Target, the C-terminal domain-containing GreA/GreB transcription elongation factor protein from the Patescibacteria group: MNMATQTNDTVCLWDKVKVRMADGSIRELCVVQIDEADLQAGKISSESPVAQAILGAKAGEKKEYQVGDKKMVIEVLEIIKPNATP

Starting design, a 93-residue minibinder: SPEEDRKEIITIAELIYQGEADLEKLEKRGDKEAKERIKKQLEDLFKELKELIKEMKKENPEAAKEVIDEITNEYDFPYFKPFIKELKKIVDD

The site combines hydrophobic target residues, including Met21, Leu39, Pro49, Val50 and Val67, with charged ones such as Arg27, Glu47 and Lys70. The binder lays its first helix across this surface, while its second helix meets target Leu39 and Gln40, and the end of its third approaches target Lys70. All structures and binding effects here are computed estimates, and only experiments could confirm them.

## Variant 1: positions 10, 42 and 45

The affinity of the Ile10Thr, Leu42Tyr and Leu45Asn variant is estimated to be far lower than that of the starting design. Position 10 hardly meets the target, and Tyr42 rests on target Leu39 as leucine did. Asn45 keeps target Leu39 but loses Gln40, and binder Ala21 leaves target Pro49. A polar amide may be a poor cover for the hydrophobic leucine.

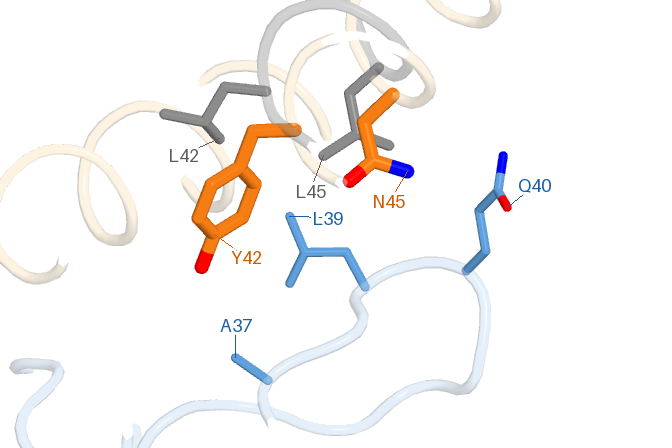
Leu45Asn and Leu42Tyr near target Ala37, Leu39 and Gln40, with old side chains gray, new ones orange and target residues blue. The close-ups each come from a single predicted structure, whose polar contacts are dashed; the discussion ignores those that don't recur across predictions.

## Variant 2: positions 15, 45 and 74

Together, Leu15Glu, Leu45Pro and Glu74Pro are a large predicted loss for binding. No reliable bound arrangement emerges. The swaps put a charge near target Leu39 and Ile44 and remove the carboxylate that paired with target Lys70. Proline also lacks the backbone NH that a helix needs, so the second and third helices may be distorted.

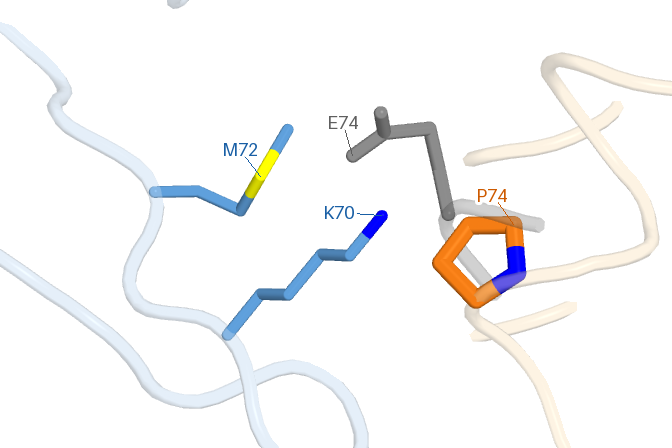
Glu74Pro, laid onto the earlier design's pose, near target Lys70 and Met72.

## Variant 3: positions 17, 45 and 74

Introducing Tyr17Glu, Leu45Tyr and Glu74Tyr sharply lowers the binder's predicted affinity. Again its placement is uncertain, so there are no new contacts to read. Tyr17 lay against target Val67 and hydrogen-bonded to the target's Gln66 backbone. A charged glutamate may suit that spot poorly, though the other swaps could contribute.

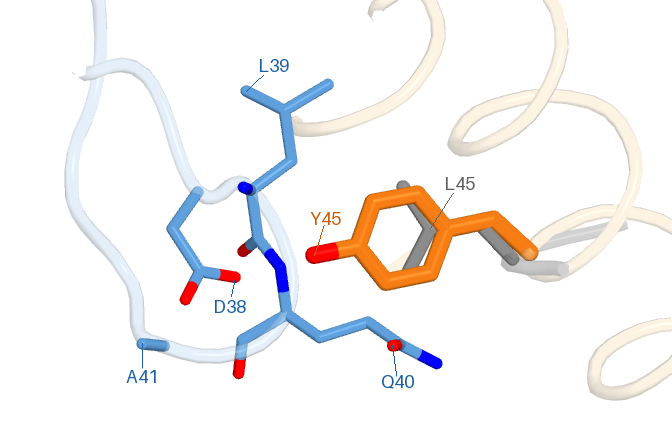
Leu45Tyr, laid onto the earlier design's pose, near target Asp38, Leu39, Gln40 and Ala41.

## Variant 4: positions 17 and 74

The Tyr17His and Glu74Arg variant is estimated to bind more tightly than the starting design. His17 keeps a ring against target Val67 but gives up the backbone hydrogen bond. Arg74 trades the salt bridge with target Lys70 for packing against target Met72. These contacts do not readily explain the gain, but they suggest that neither polar link is essential. Both swaps are carried forward.

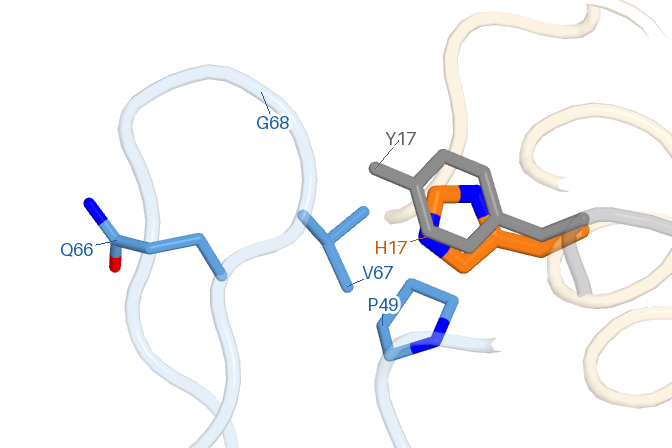
Tyr17His beside target Pro49, Gln66, Val67 and Gly68.

## Variant 5: positions 17 and 21

His17Leu with Ala21Phe is a predicted loss for binding relative to the best design so far. Leu17 still touches target Val67 and Phe21 still touches target Pro49, but binder Gln18 loses its contact with that proline. The large phenyl ring may hold the first helix away from the surface.

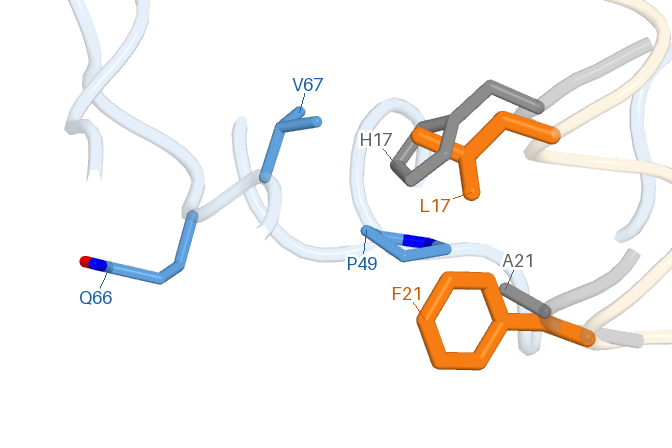
His17Leu and Ala21Phe facing target Pro49, Gln66 and Val67.

## Variant 6: positions 17, 21 and 29

Introducing His17Leu, Ala21Ile and Arg29Lys greatly lowers the computed affinity. Each new residue keeps its predecessor's partner, including the salt bridge from position 29 to target Glu47. Yet Gln18 again leaves target Pro49, while Glu14 and Tyr75 lose packing on target Tyr65 and Val67, respectively. This variant and the last share both Leu17 and extra bulk at position 21, so either could be responsible.

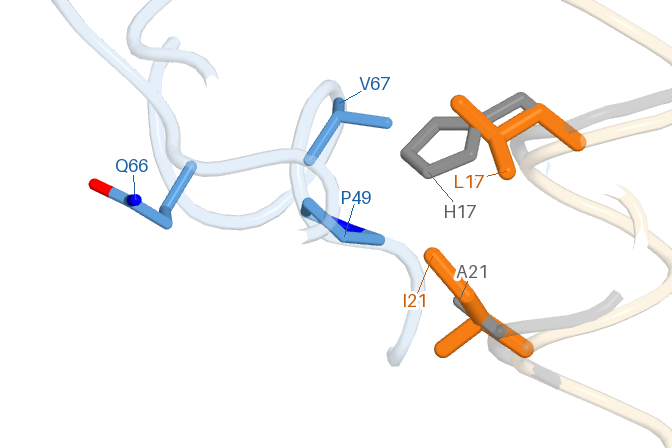
His17Leu and Ala21Ile facing target Pro49, Gln66 and Val67.

## Variant 7: positions 8, 18 and 22

The affinity of the Glu8Lys, Gln18Arg and Asp22Ser variant is estimated to be far below that of the best design so far. No dependable pose is found. Gln18 fitted against target Ser48, Pro49 and Val50, and Asp22 hydrogen-bonded to target Ser45. A long, charged arginine is probably hard to accommodate there, and Lys8 may be repelled by target Arg27.

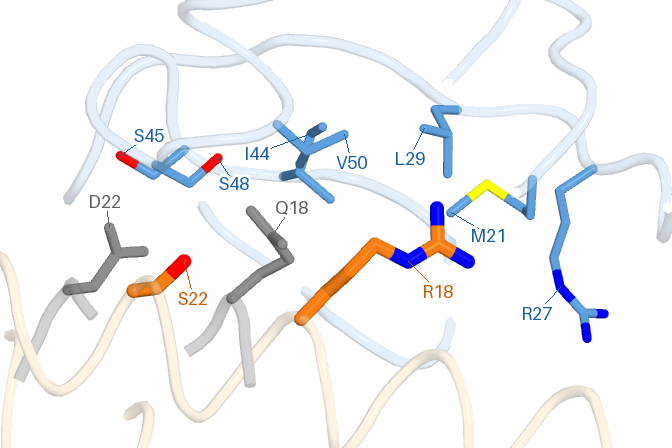
Gln18Arg and Asp22Ser with target Met21, Arg27, Leu29, Ile44, Ser45, Ser48 and Val50.

## Variant 8: positions 14, 18 and 74

The combination of Glu14Asn, Gln18Ile and Arg74Tyr is a predicted gain for binding. The binder shifts, and Ile18 exchanges glutamine's hydrogen bonds for a hydrophobic seat among target Met21, Leu29, Ile44 and Val50. Asn14 leaves target Tyr65 and hydrogen-bonds to target Asp23, Ser25 and Arg27, a role suited to an amide that both donates and accepts.

Tyr74 moves from target Met72 to Ala22 and Asp23, and its backbone bonds to target Lys70. His17 picks up target Tyr65, while the binder lets go of target Ile34 and Ser45. Better matching of polar and nonpolar surfaces probably underlies the gain, and all three swaps are carried forward.

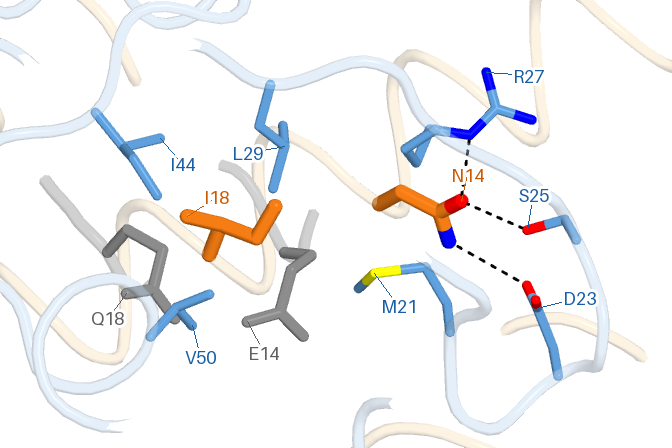
Gln18Ile and Glu14Asn among target Met21, Asp23, Ser25, Arg27, Leu29, Ile44 and Val50.

## Variant 9: positions 22 and 74

Introducing Asp22Asn and Tyr74Leu lowers the modelled affinity. Asn22 touches target Ser48 just as aspartate did. Leu74 keeps target Asp23 but loses the Ala22 contact and the bond to Lys70, and neighbouring binder Tyr75 stops hydrogen-bonding to target Asp23. Leucine may be less able to hold this end of the binder in place.

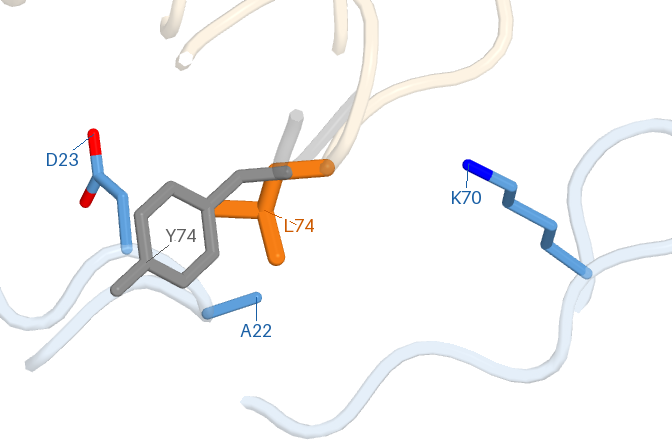
Tyr74Leu beside target Ala22, Asp23 and Lys70.

## Variant 10: positions 7, 11 and 15

The Lys7Asp, Thr11Lys and Leu15Phe variant is estimated to have higher affinity than the best design so far. Lys7 had no stable partner, whereas Asp7 forms a salt bridge and a backbone hydrogen bond with target Arg27. Lys11 lies along that arginine, without threonine's hydrogen bond. Phe15 keeps target Leu39 and Gln40 and extends to Leu29 and Gly42. Charge pairing and broader packing could both help, and all three swaps are retained.

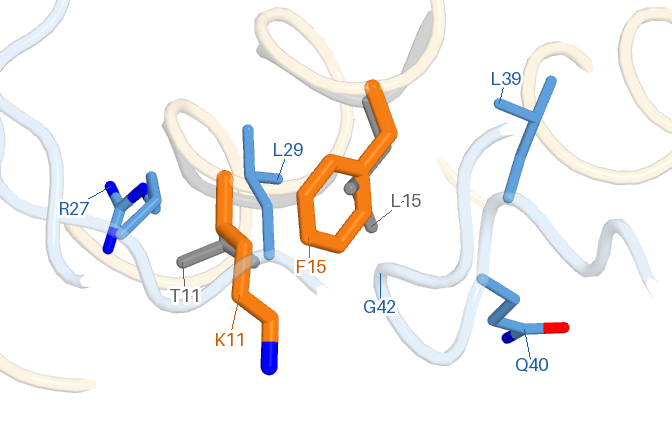
Leu15Phe and Thr11Lys with target Arg27, Leu29, Leu39, Gln40 and Gly42.

## Variant 11: positions 19, 45 and 70

Gly19Leu, Leu45Trp and Glu70Tyr are together predicted to be roughly binding-neutral. Leu19 settles against target Leu39, while Trp45 leaves that residue and keeps target Gln40. Tyr70 packs against target Asp23 and bonds to its backbone. However, Phe15 and Ile18 both lose target Leu29, so gains and losses may cancel. The swaps are not kept.

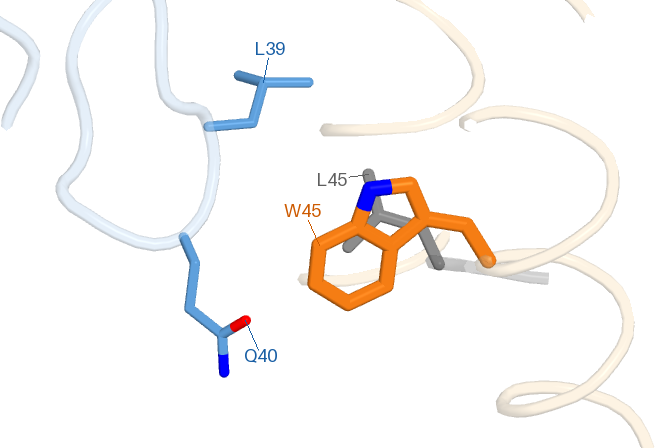
Leu45Trp near target Leu39 and Gln40.

## Variant 12: positions 14 and 74

Introducing Asn14His and Tyr74Lys reduces the predicted affinity. His14 preserves the hydrogen bonds to target Asp23 and Arg27 but misses Ser25, perhaps because a ring cannot match the amide's geometry. Lys74 keeps tyrosine's contacts, although binder Tyr75 loses its bond to the target's Asp23 backbone. Either change could account for the decline.

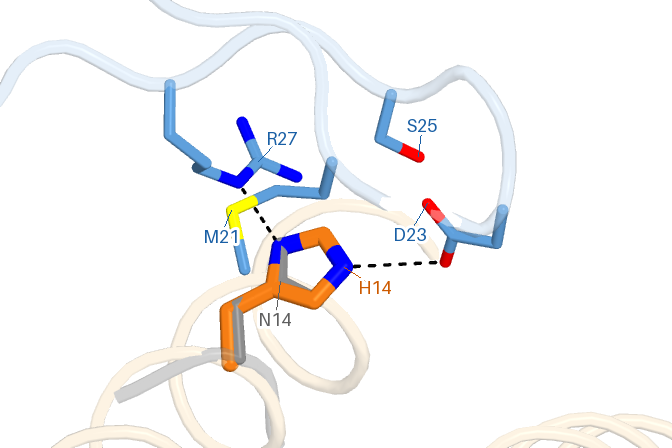
Asn14His among target Met21, Asp23, Ser25 and Arg27.

## Variant 13: positions 11, 17 and 41

The Lys11Asp, His17Met and Gln41Asn variant's affinity is estimated to be much lower than that of the best design so far. The binder shifts, and Asp11 pairs with target Arg27 while Asp7 loses it, so the extra acid merely relocates the salt bridge. Met17 only grazes target Val67, abandoning histidine's contacts with target Tyr65 and Met72. The shorter Asn41 still bonds to the target backbone at Leu39, but no longer at Ala37.

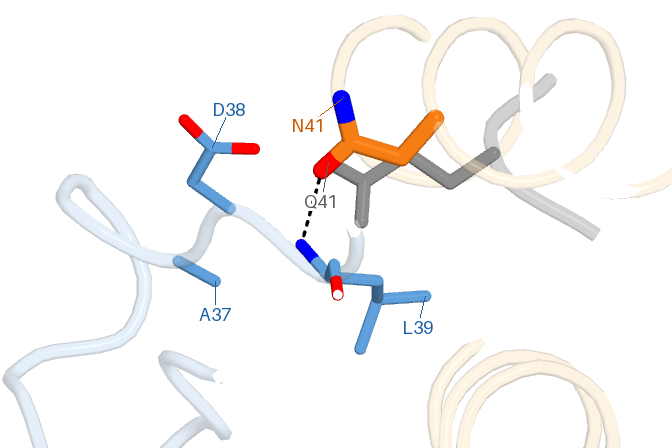
Gln41Asn near target Ala37, Asp38 and Leu39.

## Variant 14: positions 7, 22 and 70

Combining Asp7Glu, Asp22Glu and Glu70Pro is a computed loss for binding. Glu7 keeps the salt bridge with target Arg27 but not the backbone hydrogen bond, while Glu22 gains a bond to target Ser45. Pro70 makes no lasting target contact and may disturb the third helix, which would fit nearby Tyr75 losing its bond to the target's Asp23 backbone.

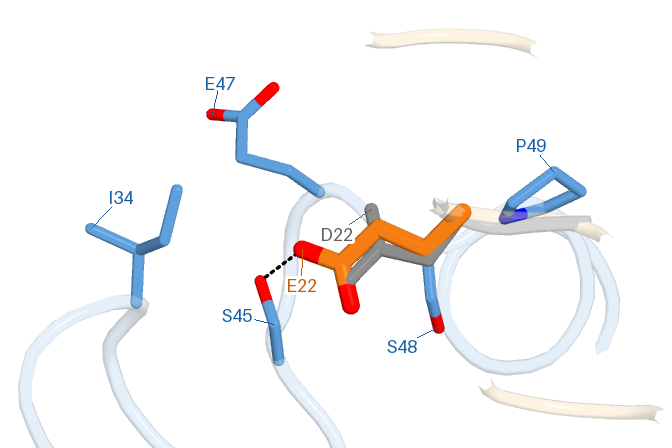
Asp22Glu with target Ile34, Ser45, Glu47, Ser48 and Pro49.

## Variant 15: positions 18, 19 and 75

Introducing Ile18Val, Gly19Val and Tyr75Asn steeply lowers the expected affinity. The binder has no trustworthy pose, so any explanation is tentative. Val18 may underfill the hydrophobic seat of isoleucine, and Asn75 lacks the ring that lay against target Ala22, Asp23 and Met72. Size alone is an unlikely problem at position 19, where leucine was tolerated.

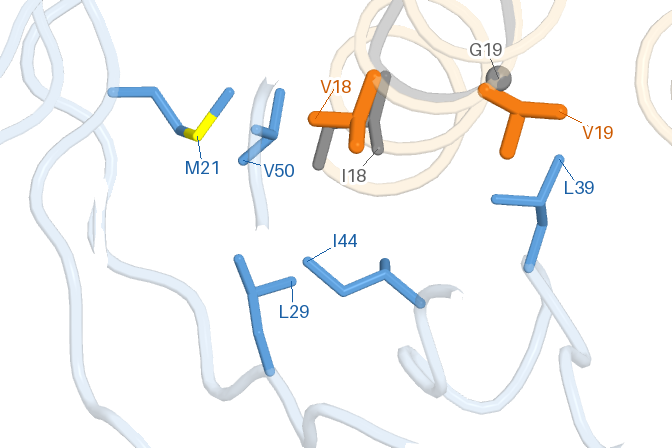
Ile18Val and Gly19Val, laid onto the earlier design's pose, near target Met21, Leu29, Leu39, Ile44 and Val50.

## Variant 16: positions 15, 41 and 48

The affinity of the Phe15Trp, Gln41Lys and Glu48His variant is estimated to be close to that of the best design so far. Trp15 covers much the same patch as phenylalanine, trading target Gln40 for Arg27 and adding a hydrogen bond to the target's Leu39 backbone. Lys41 and His48 give up the second helix's bonds to target Ala37, Leu39 and Gln40. Either those bonds matter little or other new contacts compensate. None of these swaps is carried forward.

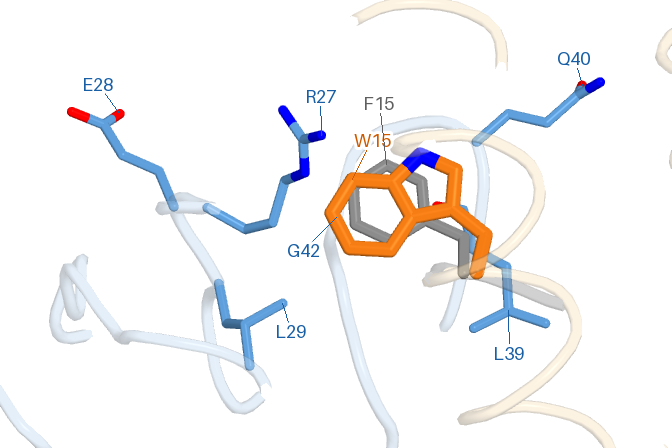
Phe15Trp with target Arg27, Glu28, Leu29, Leu39, Gln40 and Gly42.

## Variant 17: positions 15, 17 and 18

Phe15Gln, His17Phe and Ile18Met together are a large predicted loss for binding. Gln15 bonds to the target backbone at Leu39 and Gln40 but uncovers Leu29 and Gly42. Phe17 cannot hydrogen-bond to target Tyr65 and also loses target Met72, while Met18 loses target Ile44. The new polar links apparently cannot make up for thinner packing along the first helix.

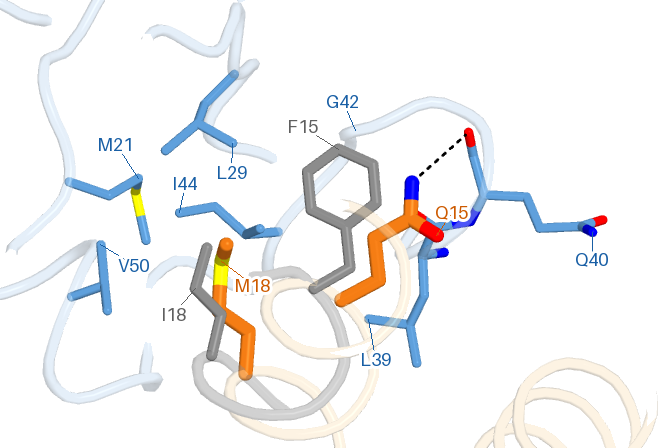
Ile18Met and Phe15Gln among target Met21, Leu29, Leu39, Gln40, Gly42, Ile44 and Val50.

## The final design

The best design overall is variant 10: SPEEDRDEIIKIANFIHIGEADLEKLEKRGDKEAKERIKKQLEDLFKELKELIKEMKKENPEAAKEVIDEITNYYDFPYFKPFIKELKKIVDD

It carries Lys7Asp, Thr11Lys, Glu14Asn, Leu15Phe, Tyr17His, Gln18Ile and Glu74Tyr. Its interface is modelled with confidence, and it is predicted to bind far better than the starting design.

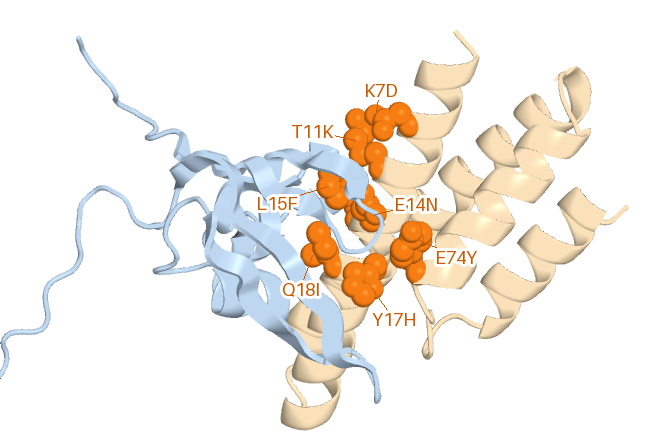
The whole final complex, with the target pale blue, the binder pale orange and side chains that differ from the start as orange spheres.

## What this target wants

Because swaps always came in groups, preferences at single positions are inferences. The predictions favor a first helix with a hydrophobic centre: isoleucine at 18 against target Met21, Leu29, Ile44 and Val50, and phenylalanine or tryptophan at 15 over target Leu29 and Leu39. Around it they favor well-matched polar residues: aspartate at 7 for target Arg27, asparagine at 14 for target Asp23, Ser25 and Arg27, and histidine at 17 for target Tyr65. A small alanine suits position 21, against target Pro49.

Outside that helix, they favor tyrosines at 74 and 75 over target Ala22 and Asp23, and leucines at 42 and 45 beside target Leu39, with tryptophan tolerated at 45. They disfavor glutamate or glutamine at 15, arginine or a poorer hydrophobic fit at 18, bulk at 21, and proline within the helices. An added hydrogen bond or salt bridge is not expected to help when it costs the packing around it.